The target was a transcriptional repressor from a Bacillota bacterium, possibly a single domain of it, with the sequence: MWEVDDLLARAREKLAQLGYKWTDQRRDIIAYLAEDLNQHLSAEELYAILKERGEQIGLATVYRTLELMVEAGIVHKLQFGDGRSRYEVADADHHHHHLICNRCGQVFEVPMDWLEELEQSIEKDYDFEITGHHLKIYGICSACKKAAGGEKGDEKPL

The starting design was an 89-residue minibinder: QSIPQLREAFYEYSNPELEEILQDPEQIRKLKELVFEYLRDKGDEALYEYILEEVKKYELSDDEIDVVYEMFDVLIEAFKEEYEALQAQ

The predicted pose of the binder on its target:
């Protein structure tokens, strides 16, 4: 399973290289993001969660910390079609891919397994070291297909 | 949360430009009007993105920027409470 302590040590080192302090607040923010690599939280969602856990962190401080972590390469900032930024841990061994519903904007995580053979072929055929990629696939999710009257199942108007 | 609590946060870093803002009621009023404008028209994310860009215009240390963000956390929460109270009337 994913090791949070190793990420925290990397985050501390990268912030120090950029001249930023390692604080309890900054540790708590990245530690929560690292608990589940599949989560894509907005700054406001992360703030609400940390506040429920008893942390004394303001929303502006959450935004500041996320910006620092993106600069340090610890976190990716994601732009989805709903107008809000979302954040996820940047893991060099995991490439996060997304299915995005054009109808409701819901986002689903896609495992890396589907692209592994393609990546191996690219590295071999082009003598190229892949350091990352992003795949976004847009479509209509199962729930929206059912609401629109899919051909293969029961449906209700709207 | 109040302006005196913000002054205590700034005391540690001795930044006179920020202290002048907190001591000037006109500057506090202008900040409140800005926050109300963003809450009414654009929302929280846009407000904080604006603050991030404005803070970058100053050559502040990481410690000074953290104090500025603590100041904004206190002020903005107070202004949001006031905004919501006005909407309920």
């Amino acid at each position: 399973m994913w090791e949070v302590d190793d990420l925290l040590a990397r985050a501390r080192e990268k912030l120090a290289q950029l001249g930023y302090k390692w604080t309890d607040q900054r540790r708590d923010i990245i530690a929560y993001l690292a608990e589940d690599l599949n989560q894509h939280l907005s700054a406001e969602e992360l703030y609400a969660i940390l506040k429920e856990r008893g942390e004394q962190i303001g929303l502006a401080t959450v935004y500041r910390t996320l910006e620092l972590m993106v600069e340090a390469g610890i976190v990716h900032k994601l732009q989805f079609g709903d107008g809000r930024s979302r954040y996820e841990v940047a893991d060099a061994d995991h490439h996060h891919h997304h299915l995005i519903c054009n109808r409701c904007g819901q986002v689903f995580e896609v495992p890396m397994d589907w692209l592994e053979e393609l990546e191996q072929s690219i590295e071999k055929d082009y003598d190229f070291e892949i350091t990352g990629h992003h795949l976004k696939i847009y479509g209509i999710c199962s729930a929206c297909k059912k609401a629109a009257g899919g051909e293969k199942g029961d449906e209700k108007p709207l | 949360q109040s302006i005196p609590q913000l002054r205590e946060a700034f005391y540690e870093y001795s930044n006179p430009e920020l202290e002048e803002i907190l001591q000037d009621p006109e500057q506090i009023r202008k900040l409140k009007e800005l926050v109300f404008e963003y809450l009414r028209d654009k929302g929280d994310e846009a407000l904080y993105e604006y603050i991030l860009e404005e803070v970058k215009k100053y050559e502040l240390s990481d410690d000074e920027i953290d104090v500025v963000y603590e100041m904004f956390d206190v002020l903005i929460e107070a202004f949001k409470e006031e905004y919501e109270a006005l909407q309920a009337q």

The site centered on a target helix bearing Leu59, Ala60, Thr61, Tyr63, Arg64 and Glu67. It was flanked by Tyr20, Lys21 and Arg26 on one side and the strand residues Lys77, Ser85 and Tyr87 on the other. The binder met it with its fourth and fifth helices.

All structures and binding changes came from a model's predictions, and none was measured. Each mutant was made from, and compared with, the best design so far, called the reference.

## Mutant 1: Tyr48Arg and Glu49Asp

With Tyr48Arg and Glu49Asp in the fourth helix, predicted affinity was lower. Binder Tyr48 had rested against target Leu59, Ala60 and Tyr63, while Glu49 only grazed target Lys77 and Ser85. The mutant could not be placed reliably. Arginine may have suited that largely nonpolar patch poorly, but the mutations were not tested separately.

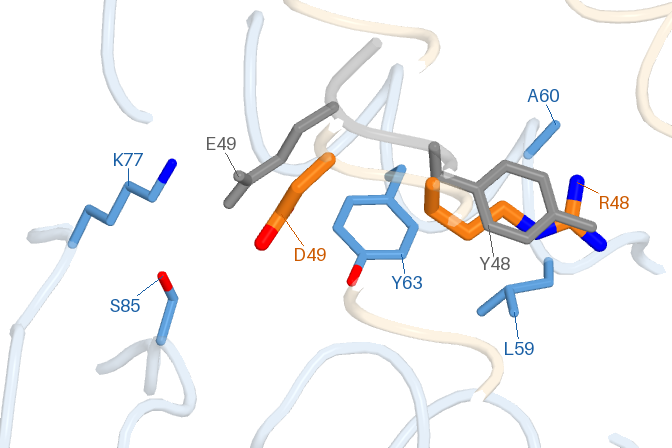
Tyr48Arg and Glu49Asp, with old side chains in gray, new ones in orange, and target Leu59, Ala60, Tyr63, Lys77 and Ser85 in blue. Each close-up shows one of several predicted models, with close polar atoms joined by dashes; the text counts only contacts that most of the models share.

## Mutant 2: Asp66Gln and Asp73His

The fifth-helix pair Asp66Gln and Asp73His came out behind in the prediction. Binder Asp66 had formed a salt bridge with target Arg26, and binder Asp73 had hydrogen-bonded to target Thr61 and the backbone of Leu59 and Ala60. No dependable binding mode emerged, so the loss could not be traced to either position.

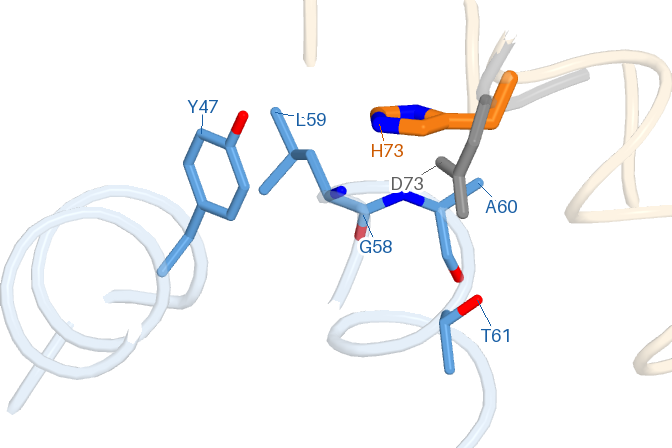
Asp73His, laid onto the reference pose, with target Gly58, Leu59, Ala60 and Thr61.

## Mutant 3: Asp62Asn and Asp73Thr

Combining Asp62Asn with Asp73Thr lowered predicted affinity. Binder Asp62, early in the fifth helix, had paired with target Arg26 and Arg64, touched Tyr20 and hydrogen-bonded to the Lys21 backbone. Removing a carboxylate at each end of the helix's contact surface plausibly loosened it, although the mutant's position was too uncertain to confirm this.

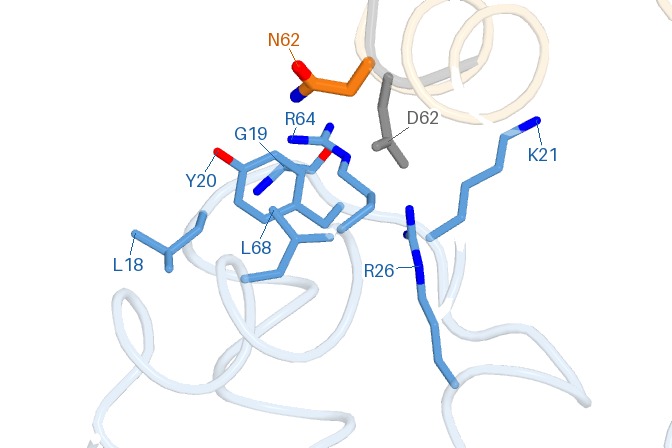
Asp62Asn, laid onto the reference pose, with target Tyr20, Lys21, Arg26 and Arg64.

## Mutant 4: Asp73Ser

Asp73Ser alone came out behind in the prediction, with no well-defined placement on the target. Binder Asp73 had sat against target Gly58 and Ala60 at the start of a helix, where backbone NH groups lack helical partners. A carboxylate caps such a site well, and the shorter, neutral serine probably could not do the same job.

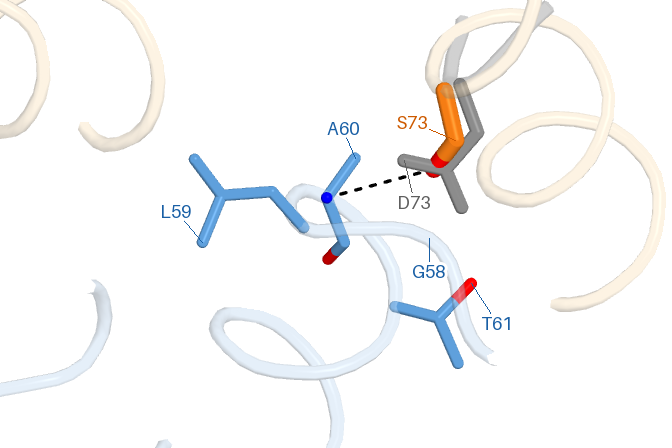
Asp73Ser beside target Gly58, Leu59, Ala60 and Thr61.

## Mutant 5: Asp44Asn

Asp44Asn, in the fourth helix, gave a much higher predicted affinity. Binder Asp44 had lain close to target Glu44, whereas asparagine made no lasting contact, so the likely benefit was relief of repulsion between negative charges. The binder also shifted: its Tyr38 reached target Leu59, its Tyr48 left target Leu59 and Ala60, and its Glu45 stopped packing against target Tyr63. This mutant became the reference.

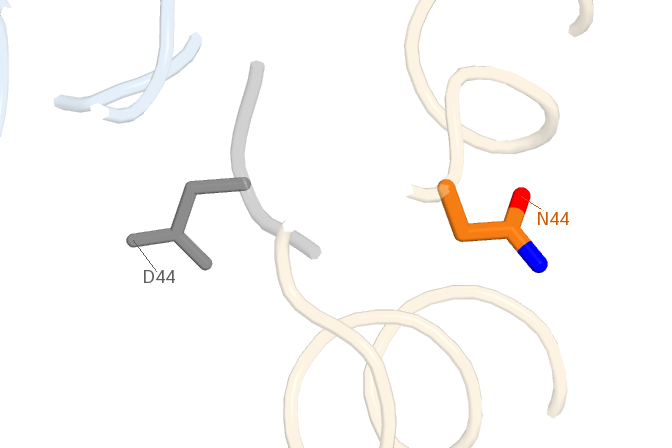
Asp44Asn, with the previous binder laid onto the new pose and no target residue near enough to draw.

## Mutant 6: Asp66Glu and Tyr69Phe

For Asp66Glu with Tyr69Phe, both in the fifth helix, predicted affinity was lower. In the reference, binder Asp66 formed salt bridges with target Arg26 and Arg64, but the longer glutamate merely brushed target Gln25. Phenylalanine kept the tyrosine's packing against target Ala60 and Arg64. The displaced charge, the missing hydroxyl or both could have been responsible.

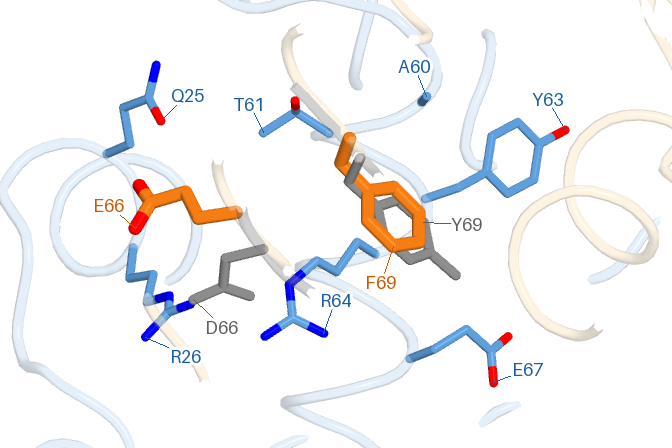
Asp66Glu and Tyr69Phe near target Gln25, Arg26, Ala60 and Arg64.

## Mutant 7: Ile51Val and Lys80Phe

The mutant carrying Ile51Val and Lys80Phe fell far behind in the prediction. Binder Ile51, in the fourth helix, had leaned on target Tyr63, and binder Lys80, in the fifth, had hydrogen-bonded to target Tyr47. Neither replacement held a contact, presumably because valine has less reach and phenylalanine has no side-chain donor.

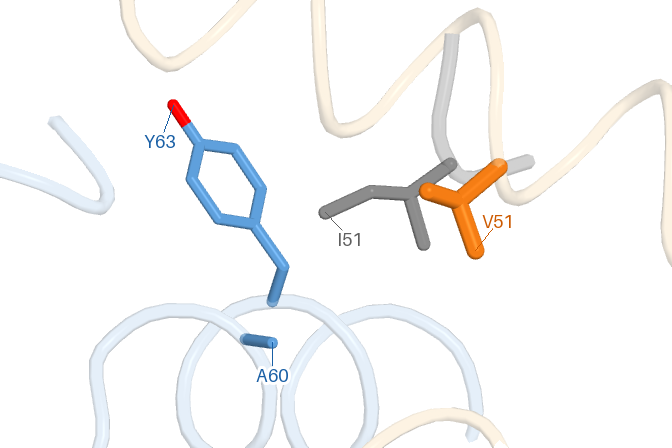
Ile51Val with target Ala60 and Tyr63.

## Mutant 8: Asn44Thr and Ile65Asp

Asn44Thr and Ile65Asp together came out ahead in the prediction. Binder Thr44 lay against target Glu44 without restoring a negative charge. In the fifth helix, Asp65 kept isoleucine's contact with target Arg64 and added a salt bridge to it.

The pose moved as well. Binder Tyr48 returned to target Leu59 and Ala60 as binder Tyr38 withdrew, and binder Glu49 paired with target Lys77. Either mutation may have contributed, and both entered the reference.

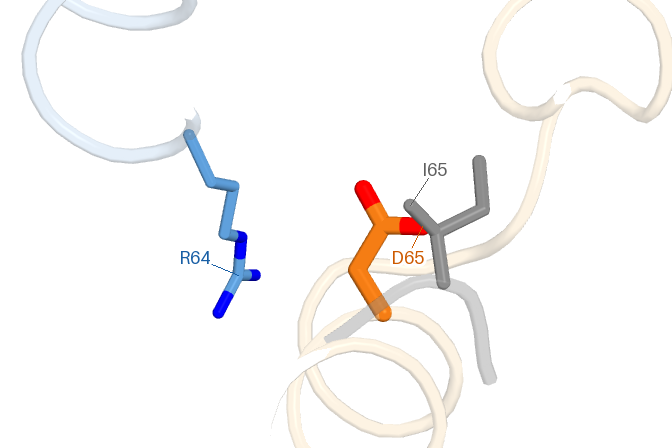
Ile65Asp beside target Arg64.

## Mutant 9: Tyr69Pro and Asp73Glu

After Tyr69Pro and Asp73Glu, predicted affinity was much lower. Proline gave up the ring's packing against target Ala60 and Arg64, and may have distorted the fifth helix. Binder Glu73 still bonded to the backbone of target Leu59 and Ala60, but no longer to Thr61. Farther along the helix, binder Asp62 lost its hold on target Tyr20 and the Lys21 backbone.

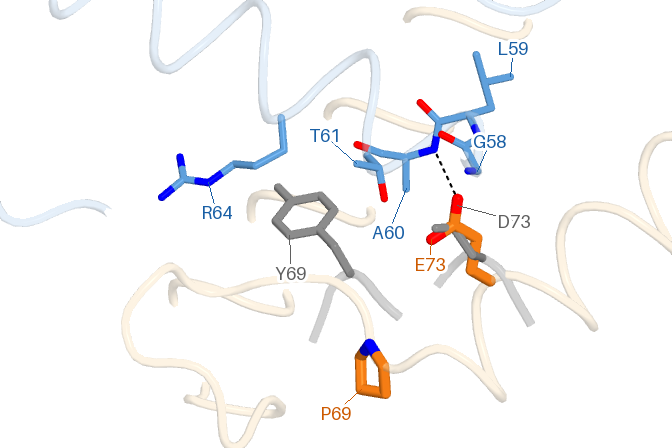
Tyr69Pro and Asp73Glu with target Gly58, Leu59, Ala60, Thr61 and Arg64.

## Mutant 10: Gln23Thr

Gln23Thr left predicted affinity essentially unchanged. Neither side chain at this second-helix position engaged the target. A hydrogen bond appeared between binder Thr44 and target Glu44 without evident benefit, and the mutation was not kept.

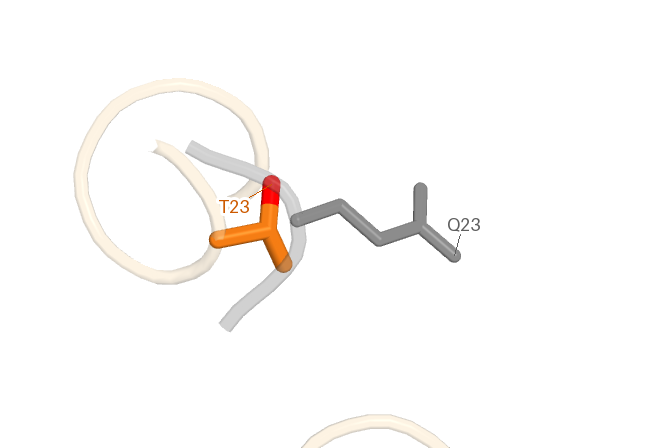
Gln23Thr, with no target residue near enough to draw.

## Mutant 11: Asp65Gln and Tyr69Asp

Asp65Gln with Tyr69Asp came out far behind in the prediction. The salt bridge to target Arg64 passed from binder position 65 to 69, and Asp69 still touched target Ala60. However, binder Leu52 parted from target Glu67, and binder Asp73 lost its bond to the backbone of target Thr61. A relocated charge was apparently a poor exchange for a broad aromatic surface, though neither mutation was isolated.

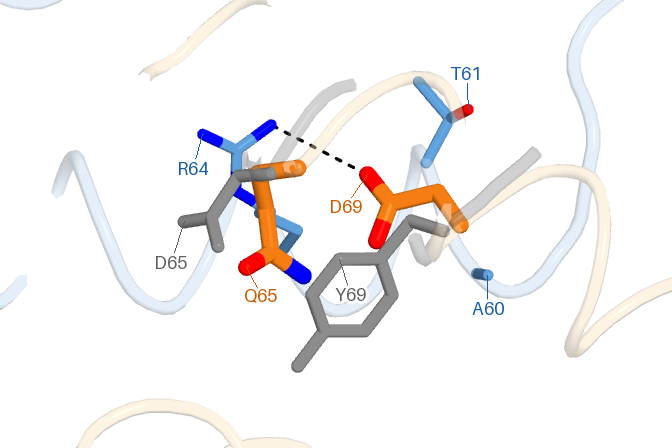
Asp65Gln and Tyr69Asp with target Ala60, Thr61 and Arg64.

## Mutant 12: Glu49Tyr and Asp66Ile

With Glu49Tyr and Asp66Ile, predicted affinity was higher. Binder Glu49 had offered a salt bridge to target Lys77, whereas tyrosine spread across target Tyr63, Glu67, Lys77 and Ser85 and hydrogen-bonded to Tyr87. At position 66, salt bridges to target Lys21, Arg26 and Arg64 gave way to packing against Arg26. Binder Asp62 also lost its bridges to target Lys21 and Arg64.

The new packing and hydrogen bond seem to have outweighed the lost ion pairs, which are often worth little when exposed to water. Each mutation's share was unknown, and both were carried into the reference.

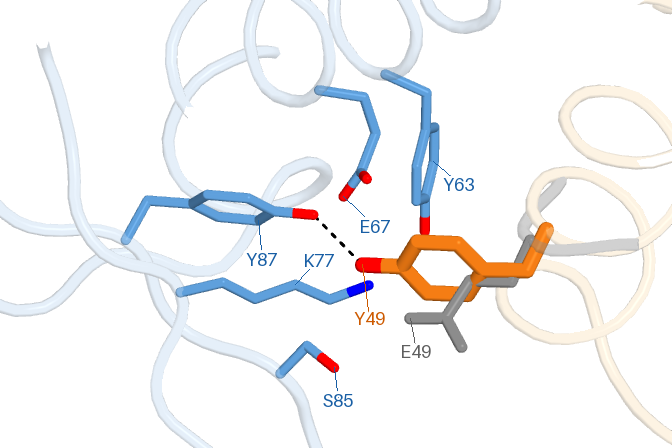
Glu49Tyr among target Tyr63, Glu67, Lys77, Ser85 and Tyr87.

## Mutant 13: Asp62Trp and Phe72Leu

The fifth-helix mutations Asp62Trp and Phe72Leu lowered predicted affinity sharply. Tryptophan replaced none of the aspartate's contacts with target Tyr20, Lys21 and Arg26, and binder Asp63 lost its salt bridge to target Lys21. Binder Leu72 met target Ala60 more fully than phenylalanine had, and binder Ile66 reached target Lys21, but this packing apparently could not offset the broken polar network.

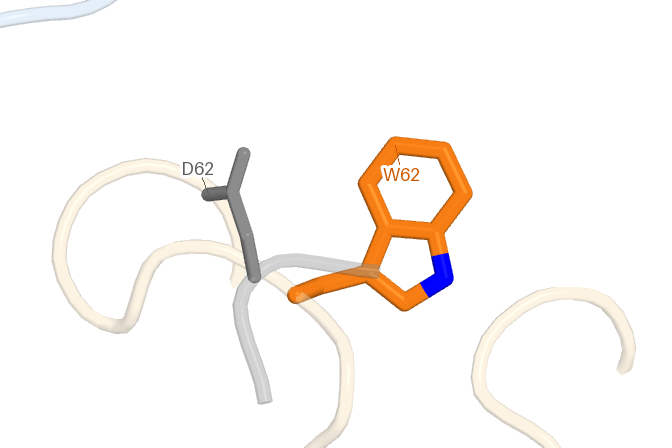
Asp62Trp, with the previous binder laid onto the new pose and no target residue near enough to draw.

## Mutant 14: Glu70Gln and Phe72Gln

Glu70Gln and Phe72Gln put the design far behind in the prediction. Binder Glu70 had only skimmed target Thr61, as binder Phe72 had target Ala60, yet the mutant found no convincing position. Such marginal contacts did not explain the loss. The phenylalanine may have supported the binder's own fold, or the glutamate's charge may have suited the nearby basic surface.

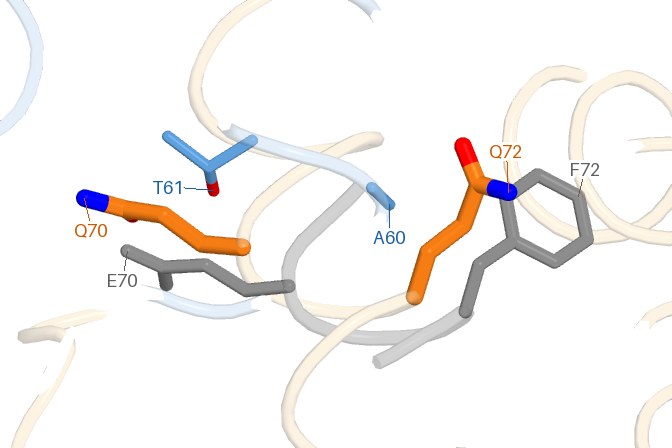
Glu70Gln and Phe72Gln with target Ala60 and Thr61.

## Mutant 15: Gln1Met and Glu19Tyr

Gln1Met with Glu19Tyr came out about level with the reference in the prediction. These positions, at the binder's amino terminus and in its second helix, had no persistent target contact before or after. Neither mutation was retained.

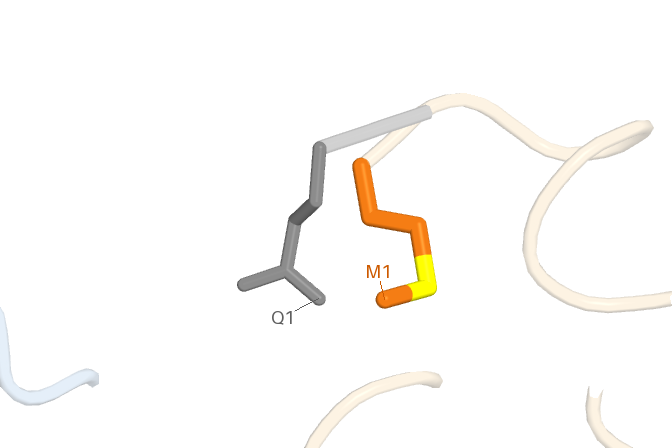
Gln1Met, with no target residue within drawing range.

## Mutant 16: Glu64Ile

Glu64Ile made no appreciable difference to predicted affinity. Although it lay between the binder's interface residues Asp63 and Asp65, neither side chain engaged the target, a reminder that neighbors in a helix point in different directions. The reference stayed as it was.

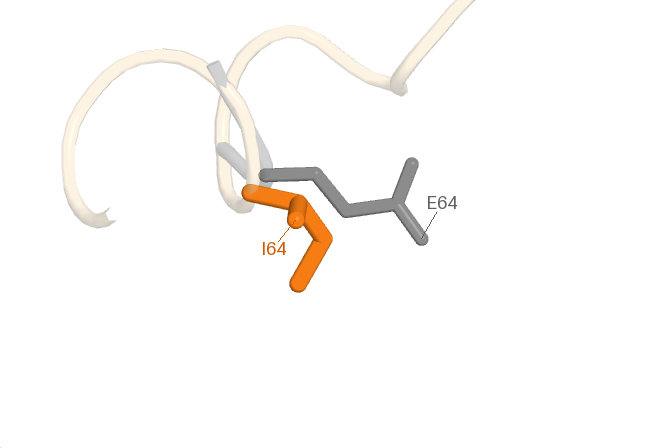
Glu64Ile, with no target residue close enough to show.

## Mutant 17: Tyr69Phe

When Tyr69Phe was made alone, predicted affinity was lower. The ring still lay against target Ala60 and Arg64, while binder Tyr49 gained a hydrogen bond to target Lys77 and lost contact with Ser85. The hydroxyl therefore seemed to matter, and its absence may also have hurt mutant 6, but the contacts at position 69 did not show why.

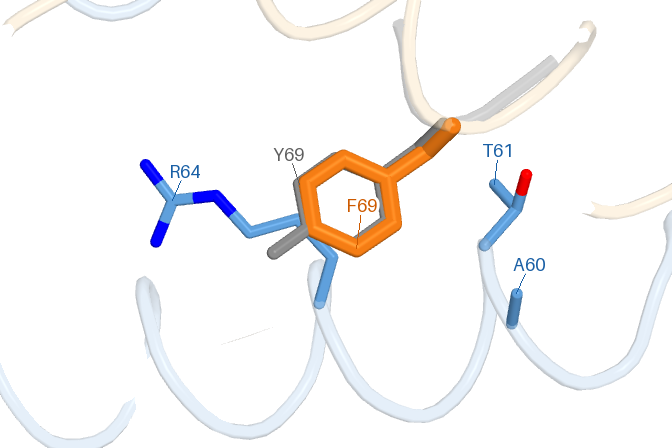
Tyr69Phe with target Ala60, Thr61 and Arg64.

## Mutant 18: Arg29Glu

Arg29Glu, in the third helix, came out behind in the prediction. Neither residue held a target contact, yet binder Tyr49 lost its packing against target Tyr63, Lys77 and Ser85. It gained a hydrogen bond to that lysine, and binder Tyr38 met target Leu59. The charge reversal presumably acted indirectly, by a route the contacts did not reveal.

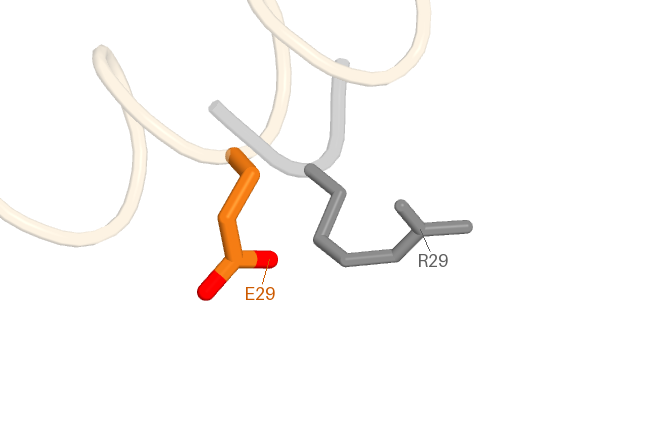
Arg29Glu, with the previous binder laid onto the new pose and no target residue close enough to show.

## The final design

The best design was mutant 12, which differed from the start by Asp44Thr, Glu49Tyr, Ile65Asp and Asp66Ile. Its predicted affinity was much higher than that of the starting design, and its interface was modelled with confidence.

Its sequence was: QSIPQLREAFYEYSNPELEEILQDPEQIRKLKELVFEYLRDKGTEALYYYILEEVKKYELSDDEDIVVYEMFDVLIEAFKEEYEALQAQ

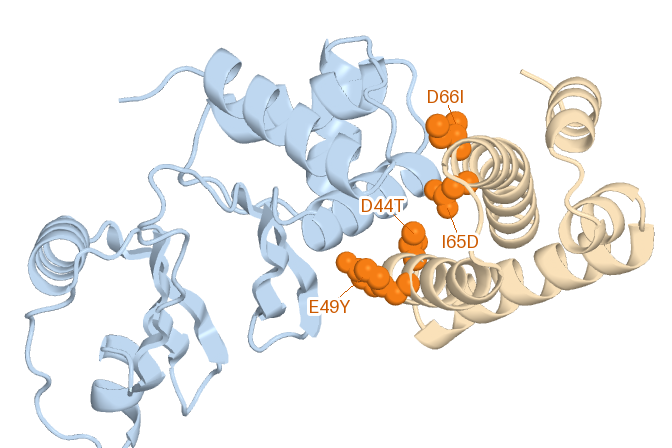
The final complex, with the target in pale blue, the binder in pale orange and the side chains that differ from the start as orange spheres.

## What the predictions favored

On the binder's fifth helix, the predictions favored precisely placed aspartates. Asp73 capped the target helix at Leu59 to Thr61, while Asp62, Asp63 and Asp65 paired with target Arg26, Lys21 and Arg64, respectively. Position 69 did best as tyrosine, lying over target Ala60 and Arg64, and position 66 accommodated isoleucine against target Arg26.

On the fourth helix, they favored a neutral residue at position 44, opposite target Glu44, and large side chains around target Tyr63, supplied by Tyr48, Tyr49 and Leu52. Hydrogen bonds from binder Glu45 to target Ser85 and from binder Tyr49 to target Tyr87 extended this patch onto the strands.

The clearest things to avoid, according to the single mutants, were aspartate at binder position 44, serine at 73, phenylalanine at 69 and glutamate at 29. Less directly, the predictions for paired mutations argued against replacing binder Tyr48, Asp62 or Phe72, changing Ile51 and Lys80 together, or putting proline into the fifth helix.